A tryptophan on a strand, set beside a largely helical surface, was the most distinctive residue of the site examined here. The target was a RelE/ParE family toxin from a type II toxin-antitoxin system of Cytophagales, and the binder was an antibody Fv.

Target sequence: MDSGTEIIWRDEAKEDFRDALQYLSRSSLRYTEQWVDELNRKLTLLATFPEMGRIVPEKNTSFFREILVGKYRVLYIYLQKTITIVAIRHSASDVDRIQ

Starting design: VH: EVQLVESGAEVKKPGSSVKVSCKASGDNAKLLTISWVRQAPGQGLEWMGGITAIVGRTNYAQKFQGRVTITADESTSTAYMELSSLRSEDTAVYYCARNRPTNKPIVFSFGALLVWGQGTTVTVSS VL: QSALTQPASVSGSLGQSVTISCTGSSSDMGVFNSVSWYQQHPGKAPNLMIYDNKRPSGVSNRFSGSKSGNTASLTISGLQAEDEADYYCSSSAFLKPVVFGGGTKLTVL

All structures were predicted by computer, and every outcome was calculated from the predicted interface rather than measured. Binder residues are marked VH or VL and are numbered sequentially along each chain, not by an antibody numbering scheme.

## Candidate 1: VH 104 and 106

VH Lys104→Leu and VH Ile106→Leu were made together in CDR-H3. The starting design could not be placed reliably on the target, so neither old residue had assignable contacts. By the model, the candidate was less likely to bind than the start. Its placement was also uncertain, which left no structural explanation.

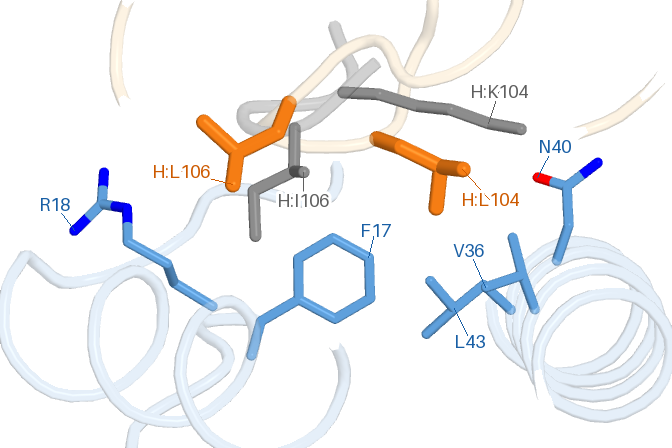
VH Lys104→Leu and Ile106→Leu, with the old binder overlaid on the new pose, old side chains in gray, new ones in orange, and target Phe17, Arg18, Val36, Asn40 and Leu43 in blue. These views use one predicted model apiece and draw its polar contacts as dashes; the description keeps to bonds found in a majority of the models.

## Candidate 2: VH 105

VH Pro105→Leu replaced a CDR-H3 proline whose partners on the target were undefined. This single change lowered the predicted likelihood of binding, and the pose remained unresolved. Proline restricts the backbone, so its loss may have loosened the loop, although no contacts were available to support that reading.

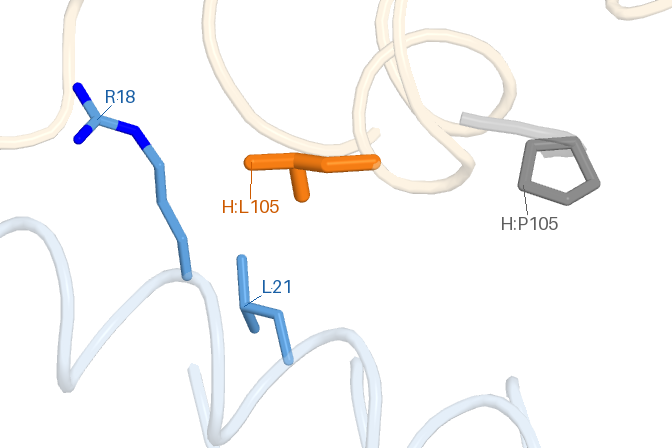
VH Pro105→Leu near target Arg18 and Leu21, with the old binder overlaid on the new pose.

## Candidate 3: VH 103 and VL 32

VH Asn103→Tyr added an aromatic ring to CDR-H3, while VL Phe32→Leu removed one from CDR-L1. What the old residues touched was unknown. The model rated the pair less likely to bind than the starting design. No dependable complex emerged, and the two effects could not be separated.

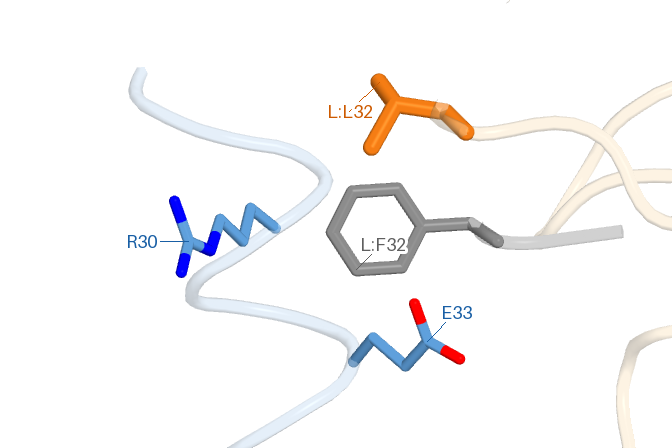
VL Phe32→Leu with target Arg30 and Glu33.

## Candidate 4: VH 105 and VL 94

VH Pro105→Glu put a negative charge in CDR-H3, and VL Phe94→Met exchanged a ring in CDR-L3 for a flexible chain. Neither position had established contacts. Binding was predicted to be less likely, and the orientation of the Fv was too uncertain to show why.

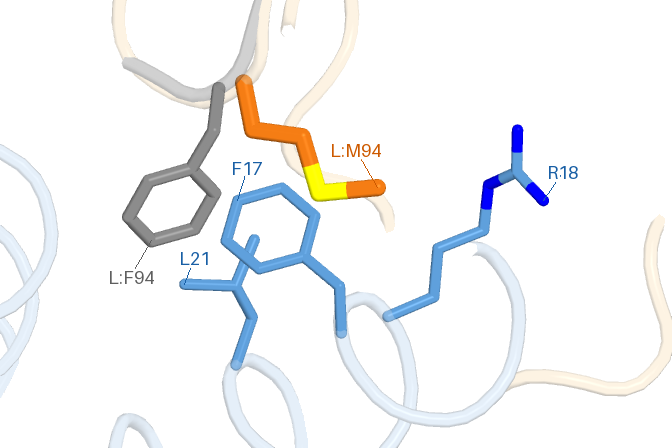
VL Phe94→Met near target Phe17, Arg18 and Leu21, with the old binder superimposed on the new pose.

## Candidate 5: VH 105 and 106

VH Pro105→Phe and VH Ile106→Leu altered adjacent CDR-H3 residues, both without known partners. Compared with the start, this candidate was less likely to bind, by the model. The added hydrophobic bulk did not settle the Fv on the target.

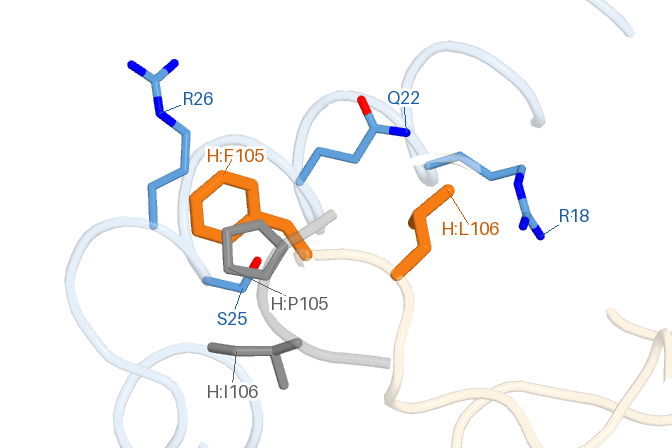
VH Pro105→Phe and Ile106→Leu near target Arg18, Gln22, Ser25 and Arg26, with the old binder overlaid on the new pose.

## Candidate 6: VH 54 and 106

VH Ile54→Tyr in CDR-H2 and VH Ile106→Thr in CDR-H3 replaced two isoleucines, whose contacts were undetermined, with hydroxyl-bearing residues. The computed chance of binding fell. Loss of aliphatic surface was a possible cause, but there was no trustworthy pose to check it against.

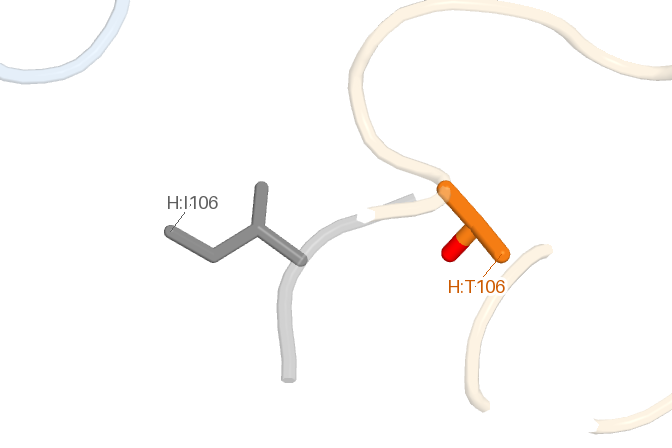
VH Ile106→Thr, with the old binder overlaid on the new pose and no target residue near enough to draw.

## Candidate 7: VH 106 and VL 92

VH Ile106→Leu was combined with VL Ser92→Asp in CDR-L3, again with no contacts assignable to the old residues. The model judged the result less likely to bind, and its uncertain placement gave no hint of the cause. The start remained the best design so far.

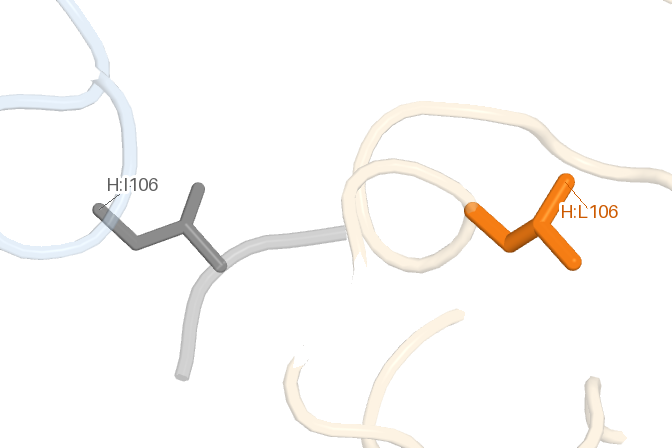
VH Ile106→Leu, with the old binder superimposed on the new pose and no target residue within drawing range.

## Candidate 8: VH 56 and VL 31

VH Gly56→Glu in CDR-H2 and VL Val31→Asp in CDR-L1 introduced acidic side chains at two positions with no defined partners. By the model, this candidate was far more likely to bind, and both changes were carried forward.

The Fv now took up a well-defined position. VH Glu56 lay against target Lys14 and formed a salt bridge with it, despite the nearby negative charge of target Asp11. VL Asp31 made no consistent contact with the target. The salt bridge plausibly helped anchor CDR-H2, but neither change was tested alone.

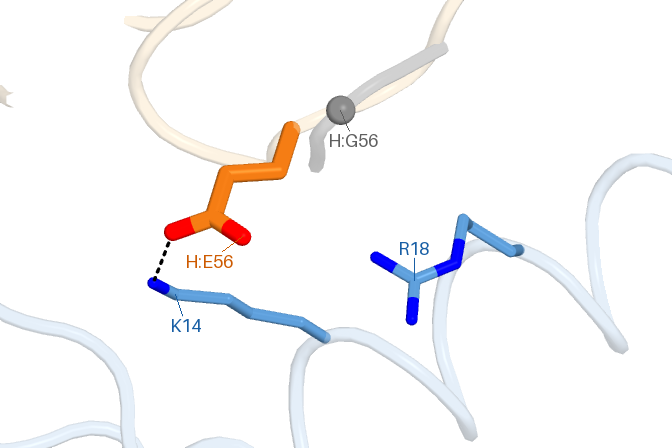
VH Gly56→Glu with target Lys14 and Arg18.

## Candidate 9: VH 55

VH Val55→Glu placed a second acid next to VH Glu56. The valine had rested against target Trp9 and Phe17 and made a backbone hydrogen bond to target Arg18. The change made binding far less likely in the model, and the defined pose was lost. A carboxylate pressed against two aromatic rings would give up its water with little compensation, which probably accounted for the loss. Valine was kept.

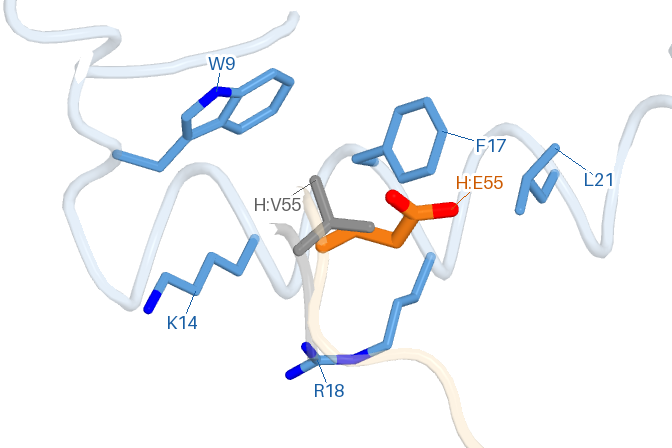
VH Val55→Glu overlaid on the earlier design's pose, with target Trp9, Lys14, Phe17, Arg18 and Leu21.

## Candidate 10: VH 57

VH Arg57→Tyr replaced a CDR-H2 arginine that had lain alongside target Arg18. The predicted likelihood of binding rose sharply, and the candidate became the best design so far.

The tyrosine contacted target Leu21 instead. This change was made alone, so the gain belonged to it. It probably both relieved repulsion between two positive side chains and supplied a ring to cover the nonpolar leucine.

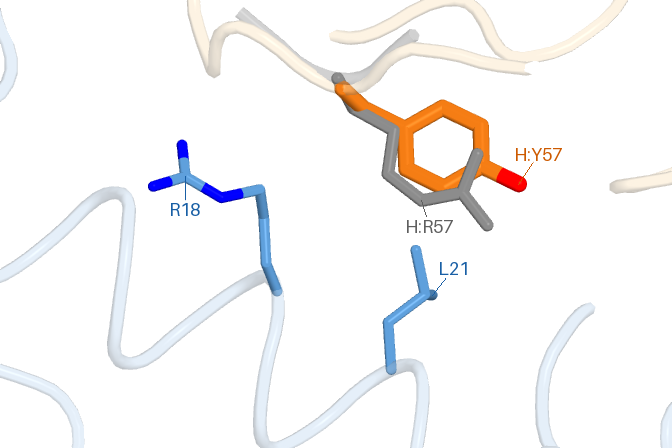
VH Arg57→Tyr with target Arg18 and Leu21.

## Candidate 11: VH 55 and 106

VH Val55→Leu and VH Ile106→Glu changed two residues that both touched target Trp9 and Phe17. The isoleucine also reached target Leu39 and Leu43, and backbone hydrogen bonds linked the valine to target Arg18 and the isoleucine to target Asn40. The model found this candidate far less likely to bind than the best design so far.

The Fv could no longer be placed reliably. Burying a charge in the hydrophobic patch was the likeliest cause, although the larger leucine at VH 55 may also have crowded the rings.

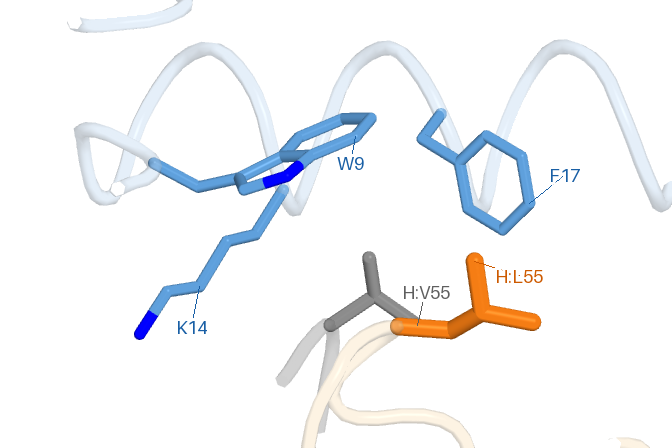
VH Val55→Leu overlaid on the earlier design's pose, with target Trp9, Lys14 and Phe17.

## Candidate 12: VH 57 and 106

VH Tyr57→Val removed the ring that covered target Leu21, and VH Ile106→Asn replaced the side chain lodged among target Trp9, Phe17, Leu39 and Leu43. Binding became much less likely, by the model, and neither change was kept.

VH Val57 touched target Arg18 and Leu21. VH Asn106 retained the backbone hydrogen bond to target Asn40 but lost all of the isoleucine's hydrophobic contacts. This suggested that the hydrogen bond was not enough without nonpolar packing, though losing the tyrosine may have contributed too.

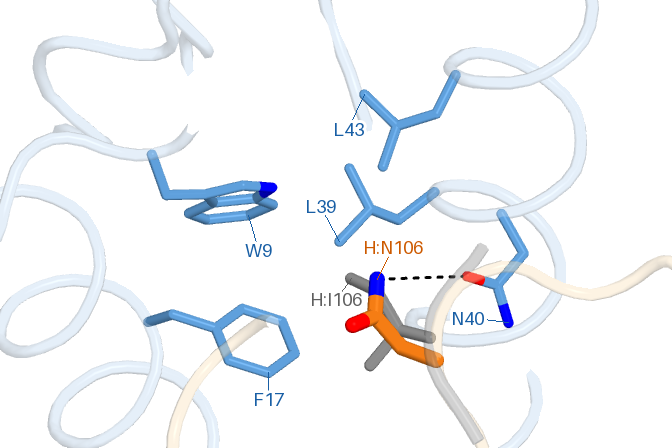
VH Ile106→Asn with target Trp9, Phe17, Leu39, Asn40 and Leu43.

## Candidate 13: VL 94 and 96

VL Phe94→Tyr and VL Lys96→Leu both fell in CDR-L3. The phenylalanine had lain across target Leu29, Thr32, Glu33 and Val36, while the lysine only grazed Leu29. This candidate was predicted to be less likely to bind and was set aside.

VL Leu96 made fuller contact with target Leu29, but VL Tyr94 lost that residue while keeping its other partners. Elsewhere, VH Ile106 lost contact with target Leu43. The pair may have shifted the Fv enough to disturb packing beyond the changed loop.

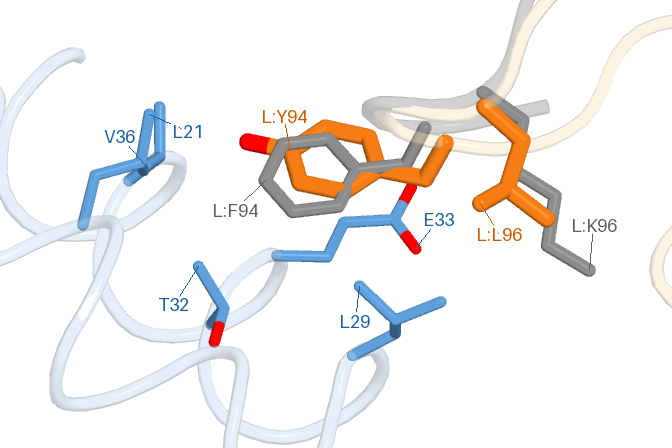
VL Phe94→Tyr and Lys96→Leu with target Leu21, Leu29, Thr32, Glu33 and Val36.

## Candidate 14: VH 106 and 108

VH Ile106→Leu and VH Phe108→Leu reshaped two hydrophobic side chains of CDR-H3. The isoleucine had contacted target Trp9, Phe17, Leu39 and Leu43, and the phenylalanine target Phe17, Leu21 and Val36. By the model, the pair made binding more likely, and both leucines were carried forward.

Each leucine kept its predecessor's partners, and the backbone hydrogen bond to target Asn40 persisted. The contacts therefore did not explain the gain, though a better steric fit was possible. Leucine at VH 106 had also appeared in the unfavorable candidates 1, 5 and 7, but with different accompanying changes and without a defined pose.

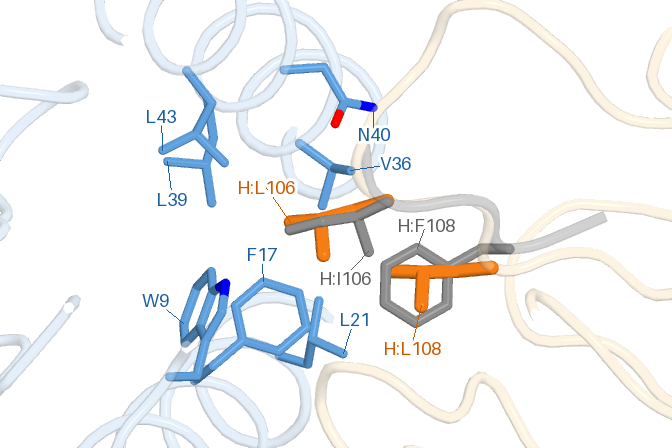
VH Ile106→Leu and Phe108→Leu with target Trp9, Phe17, Leu21, Val36, Leu39, Asn40 and Leu43.

## Candidate 15: VH 105 and VL 32

VH Pro105→Tyr replaced a residue touching target Asn40 and Leu43, and VL Phe32→Asp replaced a ring lying against target Arg30. The modelled likelihood of binding stayed about the same, so the best design so far was retained.

VH Tyr105 reached target Ile7, Leu43 and Thr44 and made a backbone hydrogen bond to Asn40. VL Asp32 formed a salt bridge with target Arg30, while VH Lys104 gained one with target Asp37 and also touched Asn40. The cost of desolvating these charges, or of losing the proline's rigidity, may have offset the added contacts.

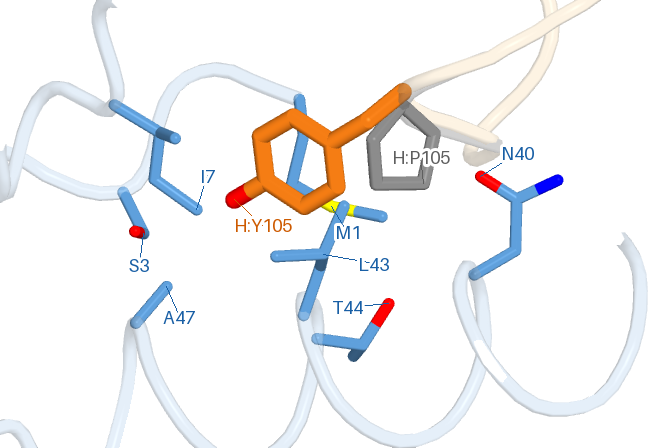
VH Pro105→Tyr with target residues including Ile7, Asn40, Leu43 and Thr44.

## Candidate 16: VH 30

VH Lys30→Arg exchanged one basic residue for another in CDR-H1, where the lysine had no persistent contact with the target. The candidate was about as likely to bind as before, by the model, and was not adopted. The arginine did not engage the target either, which was consistent with the lack of effect.

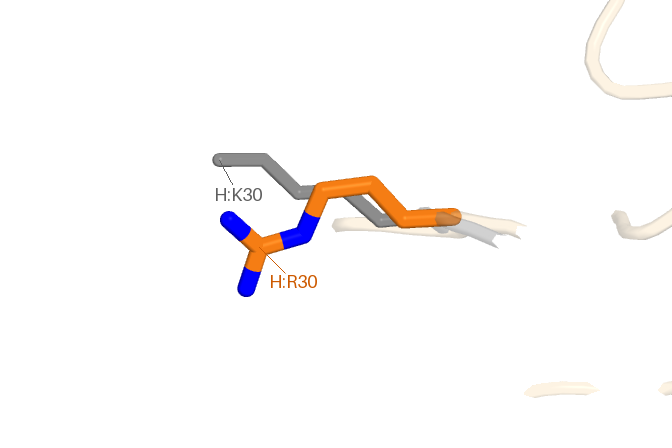
VH Lys30→Arg, with no target residue close enough to draw.

## Overall result

Candidate 14 was the best design overall. It carried VH Gly56→Glu, Arg57→Tyr, Ile106→Leu and Phe108→Leu, together with VL Val31→Asp. Its interface was predicted with confidence, and by the model it was far more likely to bind than the start.

Final design: VH: EVQLVESGAEVKKPGSSVKVSCKASGDNAKLLTISWVRQAPGQGLEWMGGITAIVEYTNYAQKFQGRVTITADESTSTAYMELSSLRSEDTAVYYCARNRPTNKPLVLSFGALLVWGQGTTVTVSS VL: QSALTQPASVSGSLGQSVTISCTGSSSDMGDFNSVSWYQQHPGKAPNLMIYDNKRPSGVSNRFSGSKSGNTASLTISGLQAEDEADYYCSSSAFLKPVVFGGGTKLTVL

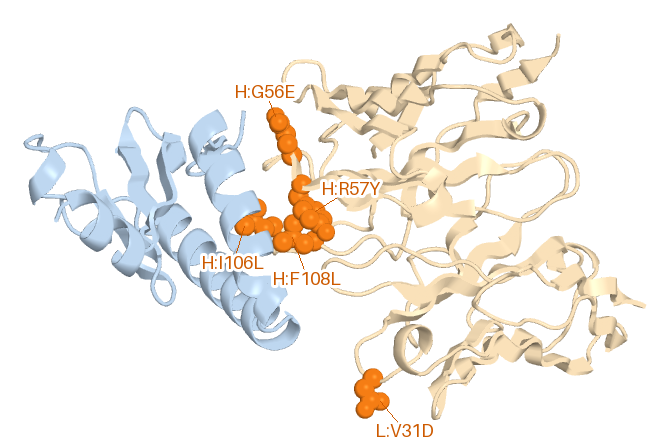
The whole final complex, with the target in pale blue, the binder in pale orange and the side chains that differ from the start as orange spheres.

The predictions favored a binder that covered the hydrophobic patch around target Trp9 and Phe17 with aliphatic side chains. VH Ile54 and Val55 did so from CDR-H2, while VH Leu106 and Leu108 extended the cover to target Leu21, Val36, Leu39 and Leu43. Backbone hydrogen bonds from VH 55 to target Arg18 and from VH 106 to target Asn40 accompanied this packing.

Around that core, the favored design had an acid at VH 56 facing target Lys14, and tyrosine at VH 57 against target Leu21. VL Phe94 and Leu95 provided nonpolar cover around target Leu29, VL Phe32 met target Arg30, and VH Pro105 sat against target Asn40 and Leu43.

The predictions argued against a charge at VH 55 and against arginine at VH 57, beside target Arg18. On the evidence of paired changes, they also disfavored polar or charged residues at VH 106, and tyrosine at VL 94 combined with leucine at VL 96. Further salt bridges at the rim came with no net predicted gain, so the model's clearest preference was for a close-fitting nonpolar core with charge kept outside it.